Reading a nanobody interface on a cupin domain

An arginine at the very end of the target chain brought a positive charge to the binding site, beside a patch of methionine, leucine and phenylalanine side chains. The target was a cupin type-2 domain-containing protein from Constantimarinum furrinae, and the binder was a 122-residue nanobody. Nothing here was measured: all structures and binding effects were predicted by computation.

Target sequence: MFEIKNTIKNTECIGLTMVKLTQEKKYEILLIVLEKGQSFPPHSSLRNTLLIMLEGNVKFNINSERYTLGKNQIFEFPAKINHDVLANGNSKFLIIR

Starting nanobody: QVQLQESGGGSVQAGGSLKLSCAASGRGFSEYVVGWFRQAPGQDREFVATITSGGGPLYADSVKGRFTISRDNAKNTGYLQMNSLKPEDTAVYYCAAVLELLHLLLGELDYWGQGTQVTVSS

Computed backbone of the complex, before any changes:
């Protein structure tokens, strides 16, 4: 049976919320939802990562460079490099890795 | 492999303080994200706080301003300072370690300890 999932639509921007949308053998997709002003502290991933902005606006810091990411933008970053994220407004984005 | 042992739990009256320790044995502690989770009887395990290998802390909303997470990589130990304790903080507290912050926040833990009981009476 095929079904429509409304997870992205229905996840409210309260604090920092993470939802695993799917897990496959070779990749995972996470939904990240940040309330305005919420942040991720400096951290890294063990995998190269694709970030897809769905809504809102975040400041993404990596390698002493700052990127402002908004709706429909895509940002790729490598494994093992520290980065942090600050939500300038209520934001939703996908992490694919 | 990393093995984790929590200590510092106990009974305290509301408004009191406790400091939990998470002693790690094995190699590579400095590379791990360390976190604390808690579980009250009949409840699901709840995220409390995490600190990345670089020292960046993140807290659950329910403990912000009251709890402080820290680590001492030279001693292979993580700490959770718990102030202004409330009866709803009563739980078994577990230390955990993973290589990635996102996995810790998803509750996908590589290593965790036996837990230490914290009881807060009114």
């Amino acid at each position: 049976m095929f079904e429509i999932k409304n997870t992205i639509k229905n996840t409210e921007c309260i604090g920092l919320t993470m939802v695993k949308l799917t897990q496959e053998k070779k990749y995972e997709i996470l939904l990240i939802v940040l309330e305005k002003g919420q942040s991720f502290p400096p951290h890294s991933s063990l995998r190269n990562t694709l970030l897809i902005m769905l809504e809102g606006n975040v400041k993404f810091n990596i390698n002493s460079e700052r990127y402002t990411l908004g709706k429909n933008q895509i940002f790729e970053f490598p494994a093992k490099i520290n980065h942090d994220v600050l939500a300038n407004g209520n934001s939703k984005f996908l992490i694919i890795r | 492999q990393v093995q984790l042992q929590e200590s510092g739990g106990g009974s305290v009256q509301a408004g009191g303080s406790l400091k939990l320790s998470c002693a790690a044995s094995g190699r590579g502690f400095s590379e791990y994200v360390v976190g604390w989770f808690r579980q009250a009887p009949g409840q699901d395990r709840e995220f409390v706080a995490t600190i990345t290998s670089g020292g960046g802390p993140l807290y659950a909303d329910s403990v912000k301003g009251r709890f402080t997470i820290s680590r001492d990589n030279a001693k292979n130990t993580g700490y959770l300072q718990m102030n202004s304790l409330k009866p709803e903080d009563t739980a078994v507290y577990y230390c955990a370690a993973v290589l990635e912050l996102l996995h810790l926040l998803l509750g996908e833990l590589d290593y965790w300890g036996q837990g230490t009981q914290v009881t807060v009476s009114s």

Residues are numbered sequentially along each chain, not by an antibody scheme. The nanobody met the target mostly through CDR3 residues 99 to 108, joined by T52 and L58 of CDR2. Each variant was made from the best design so far, the incumbent, and compared with it.

The first variant, H103D, replaced a CDR3 histidine that hydrogen-bonded to the target's terminal arginine, R97. Predicted affinity was about the same, and the incumbent stayed. The aspartate formed a salt bridge with R97 but also lay near target E28, so attraction and repulsion may have cancelled.

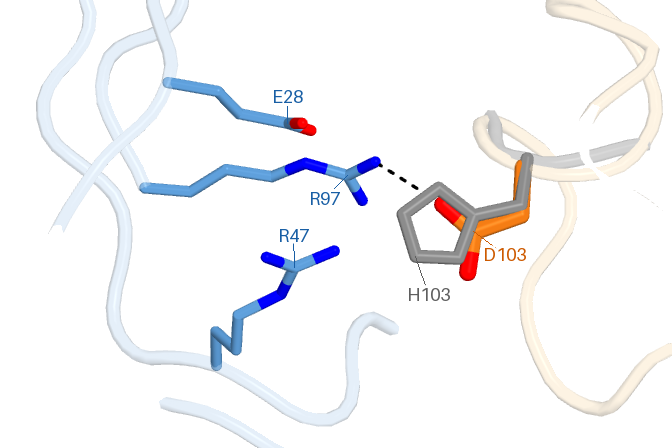
Binder mutation H103D, with the old side chain in gray, the new one in orange, and target E28, R47 and R97 in blue. Only one of the repeated predictions is pictured each time, with dashes for its possible hydrogen bonds; the text counts only contacts that most of the models share.

L106P changed a CDR3 leucine that rested against target M18 and L30. The variant came out far behind in the prediction. It could not be placed reliably on the target, so its contacts were unknown. Proline restricts the backbone and lacks an amide hydrogen, and it may have distorted the loop.

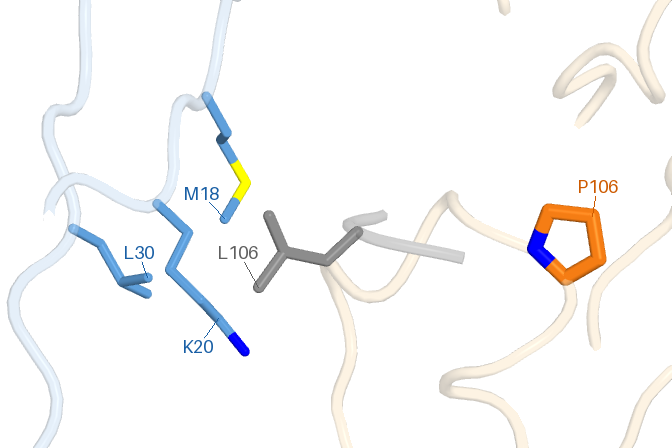
L106P laid onto the earlier design's pose, near target M18, K20 and L30.

L102E and H103Y came together. Binder L102 had nestled against target M18, L30 and F40, while H103 bonded to target R97. Predicted affinity fell. The glutamate kept the leucine's neighbours and added a hydrogen bond to target H43 and a salt bridge with R97; the tyrosine bonded to target E28 and R47. Burying a charge among nonpolar groups may have cost more than these bonds repaid, though neither mutation was tested alone.

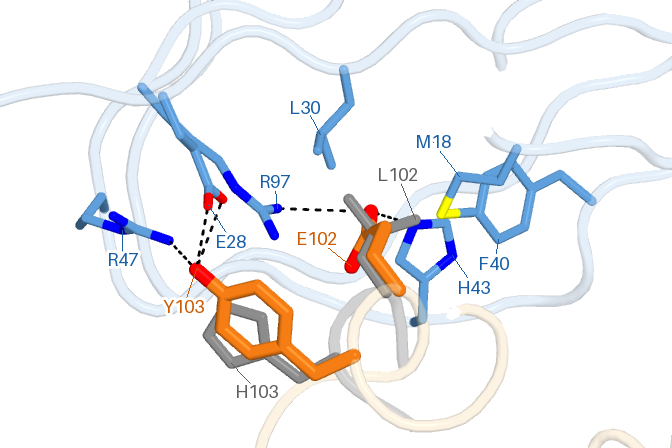
L102E and H103Y among target M18, E28, L30, F40, H43, R47 and R97.

L101F put an aromatic ring where a CDR3 leucine touched target F40, P41 and H43. It was predicted to be harmful. The ring met the same residues, but binder L58 lost contact with target L16, suggesting that the extra bulk shifted how the nanobody sat.

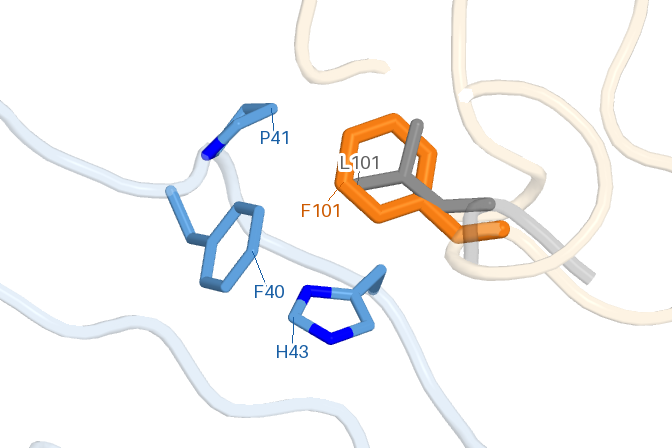
L101F beside target F40, P41 and H43.

L104F made the same substitution at a CDR3 position with no consistent target contact. This variant came out ahead in the prediction and became the incumbent. The phenylalanine found no regular partner either, and binder L101 lost its contact with target F40. The contacts did not explain the gain; an effect on loop shape was one possibility.

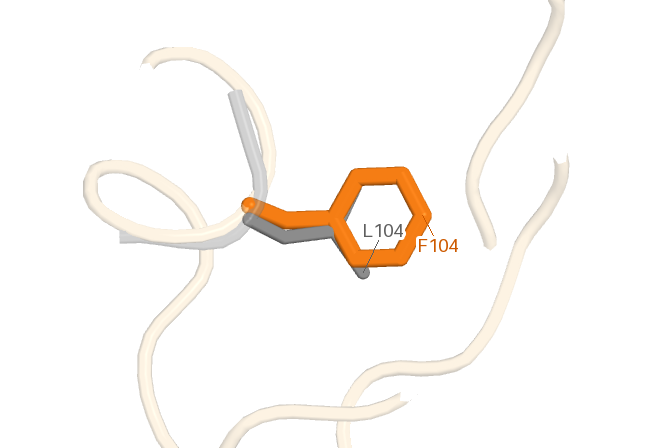
L104F, with no target residue close enough to be drawn.

With F104 carried forward, L106W enlarged the leucine lying on target M18 and L30. Predicted affinity fell. The tryptophan kept M18 but touched target K20 in place of L30, so it was probably too large for the space that leucine had filled.

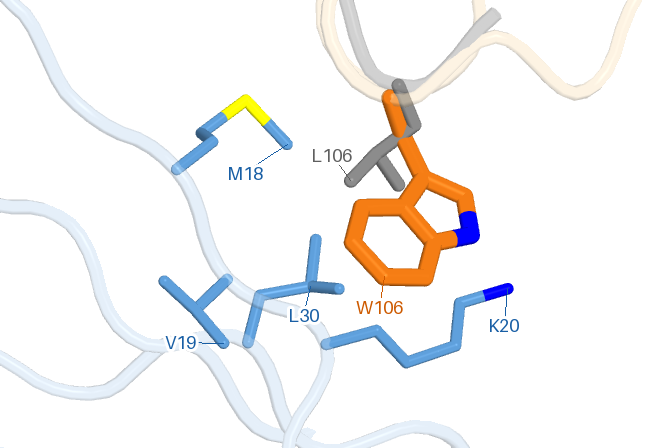
L106W with target M18, V19, K20 and L30.

E100M replaced a CDR3 glutamate that formed a salt bridge with target R97, hydrogen-bonded to target S45 and the L46 backbone, and lay near the target's like-charged E28. Predicted affinity fell steeply, and no dependable binding arrangement emerged. Methionine has a similar length but no charge, so losing the pairing with R97 was a plausible cause.

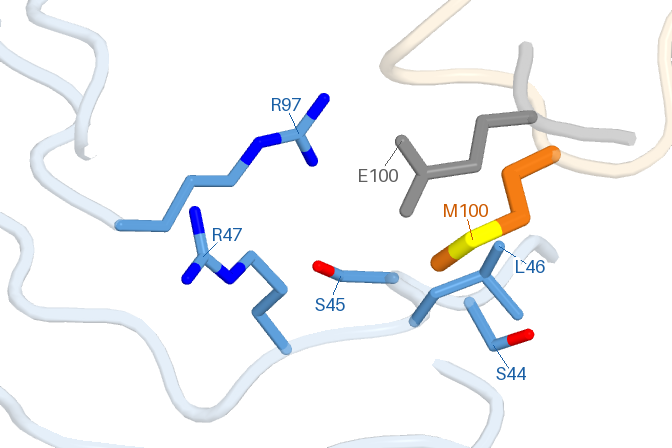
E100M superimposed on the earlier design's pose, with target S44, S45, L46, R47 and R97.

In L105F, the residue changed was a CDR3 leucine in contact with target M18 and F40. The mutation was predicted to be very harmful. Phenylalanine retained M18 but lost F40, which suggested that a flat, rigid ring could not fit where the branched leucine had.

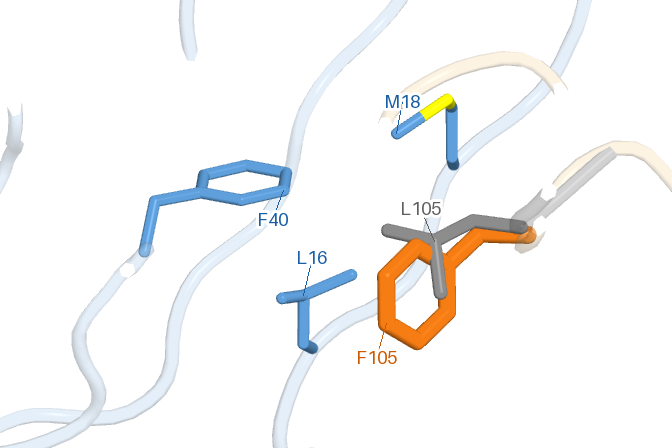
L105F near target L16, M18 and F40.

Another variant paired L102S with L105F. In the incumbent, both leucines touched target M18 and F40, and L102 also reached target L30 and R97. The pair came out far behind in the prediction, with no trustworthy placement on the target. Serine would offer much less nonpolar surface, but L105F had done badly alone, so the serine's share was unclear.

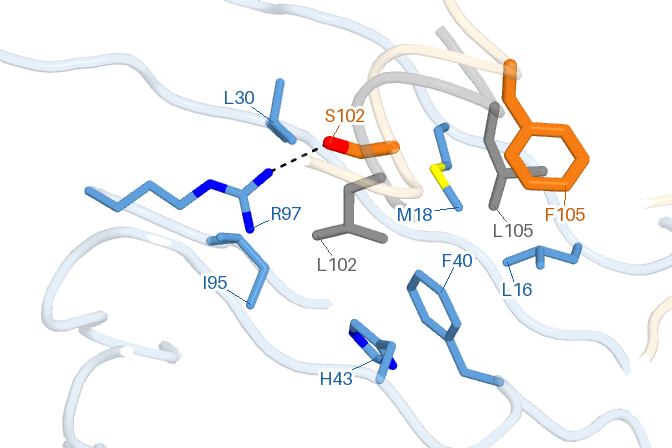
L102S and L105F with target L16, M18, L30, F40, H43, I95 and R97.

L102H altered only the leucine surrounded by target M18, L30, F40 and R97. Predicted affinity fell sharply. Histidine kept all these neighbours and added a hydrogen bond to R97, while binder L106 lost contact with target L30. A polar ring probably suited this greasy spot poorly and disturbed the packing next to it.

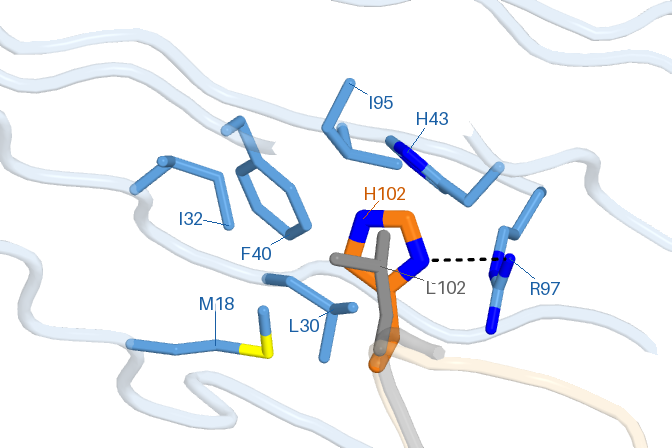
L102H among target M18, L30, I32, F40, H43, I95 and R97.

In CDR2, T52M lengthened a threonine that by then only grazed target P41, P42 and H43. The variant came out behind in the prediction. Methionine merely brushed the prolines and no longer reached H43. It gained no firm packing, but such faint contacts gave little explanation for the loss.

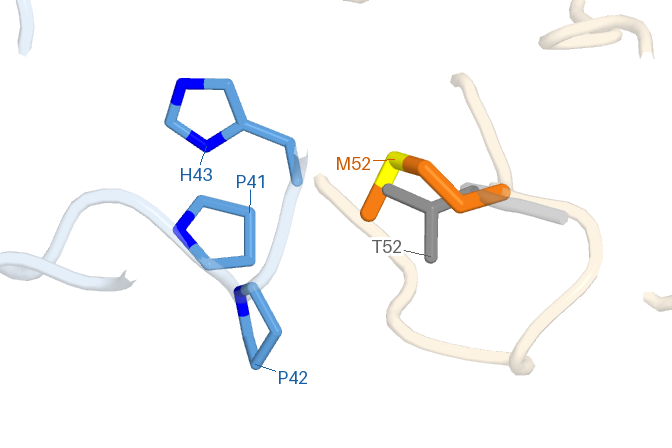
T52M beside target P41, P42 and H43.

E100D shortened the glutamate that paired with target R97, bonded to target S45 and L46, and sat near target E28. Predicted affinity rose, and D100 joined F104 in the incumbent. Aspartate kept the salt bridge, gave up the S45 and L46 contacts, and was no longer close to E28, against which binder H103 now packed. Taken with E100M, this suggested that the negative charge mattered more than those hydrogen bonds, and that a shorter side chain delivered it with less repulsion.

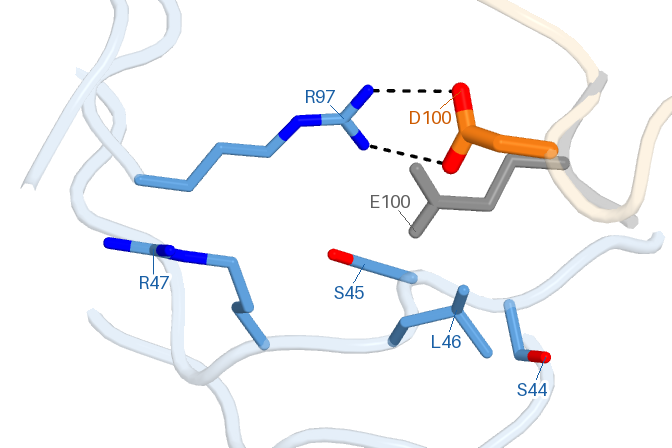
E100D with target S44, S45, L46, R47 and R97.

L99Y and L102V were then combined in CDR3. Binder L99 had leaned on target L46, and L102 on target M18, L30, F40, I95 and R97. The combination was predicted to be very harmful. Tyrosine still touched L46, whereas valine did not reach I95, and binder L106 lost target L30. An underfilled hydrophobic patch was a reasonable explanation, but the tyrosine could not be cleared of blame.

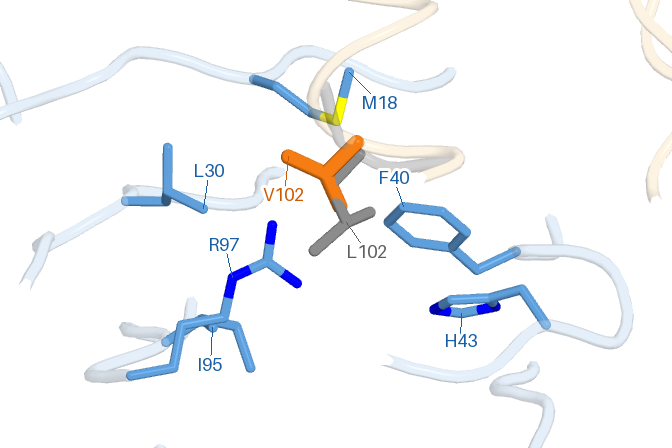
L102V among target M18, L30, F40, H43, I95 and R97.

G56S added a small side chain to a CDR2 glycine that scarcely reached target P41. It was predicted to be harmless but no real help, and was not kept. Serine settled against P41, a contact apparently too minor to matter.

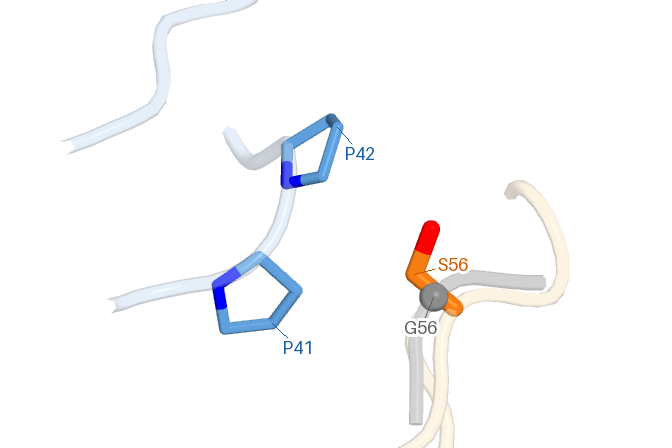
G56S next to target P41 and P42.

L109P introduced proline at a CDR3 position lacking any regular target partner. Predicted affinity held about level, leaving the incumbent in place. The proline also made no lasting contact, and although binder E108 was no longer near target E28, that separation of like charges brought no evident benefit.

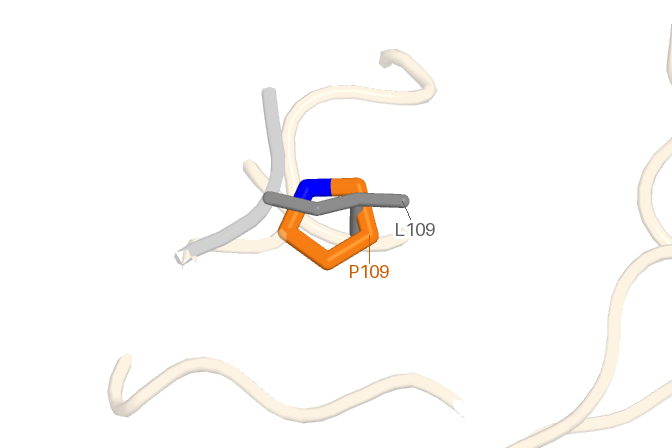
L109P, with no target residue near enough to be shown.

The same L109P mutation was next combined with L58M, at a CDR2 leucine that touched target P41. This variant came out ahead in the prediction, and both mutations entered the incumbent. Methionine kept P41 and also reached target F40, while P109 still had no steady partner. Because L109P alone had been neutral, the gain most likely came from the longer, flexible methionine, though it may have depended on the pairing.

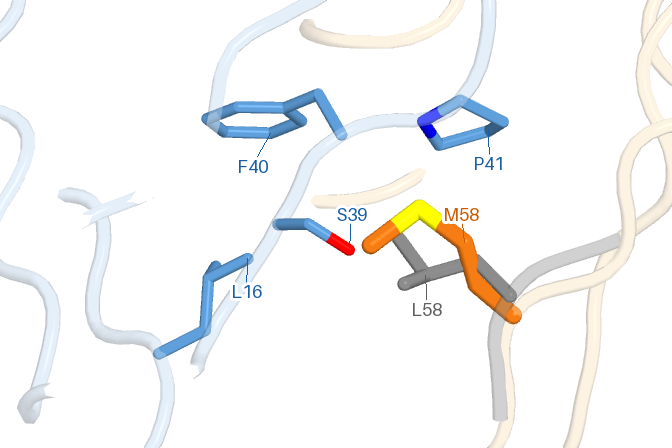
L58M with target L16, S39, F40 and P41.

H103S and F104I changed adjacent CDR3 residues. The histidine by now lay against target E28 and hydrogen-bonded to it, while the phenylalanine had no consistent target contact. Predicted affinity fell. Serine lost E28 and only skimmed target R97, and isoleucine found no regular partner. Losing the E28 interaction, losing whatever F104 had contributed, or both could have been responsible.

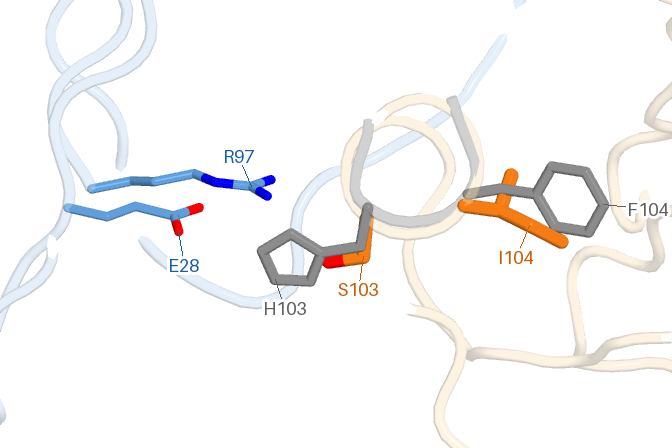
H103S and F104I with target E28 and R97.

The best design overall carried L58M, E100D, L104F and L109P. It came out far ahead of the starting nanobody in the prediction, and its interface was modelled with confidence.

Final nanobody: QVQLQESGGGSVQAGGSLKLSCAASGRGFSEYVVGWFRQAPGQDREFVATITSGGGPMYADSVKGRFTISRDNAKNTGYLQMNSLKPEDTAVYYCAAVLDLLHFLLGEPDYWGQGTQVTVSS

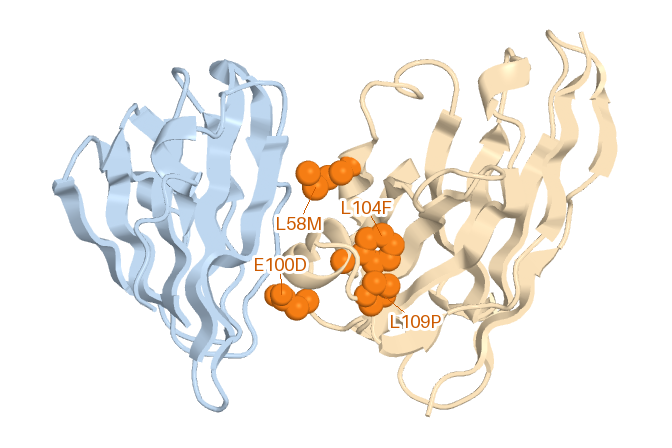
The whole final complex, with the target in pale blue, the binder in pale orange, and side chains that differ from the start as orange spheres.

The predictions favored a binder that covered the target's M18, L30 and F40 patch with leucines at positions 102, 105 and 106, flanked by L101 on target P41 and H43 and L99 on target L46. Around this core they favored a short acidic residue at binder position 100 facing target R97, probably a flexible nonpolar residue at 58 reaching target F40 and P41, and phenylalanine at 104 for reasons the contacts left open. The best design also kept H103 against target E28 and an E108 salt bridge to target K20, although position 108 was never varied.

The predictions disfavored removing the charge at binder position 100, placing aromatic rings at 101, 105 or 106, and putting proline at 106 or methionine at 52. Every variant that replaced L102 came out behind, even those that added polar bonds. On this target, the predictions favored keeping closely fitting leucines on the nonpolar patch and placing charged side chains at its rim, near an opposite charge and, where possible, away from a like one.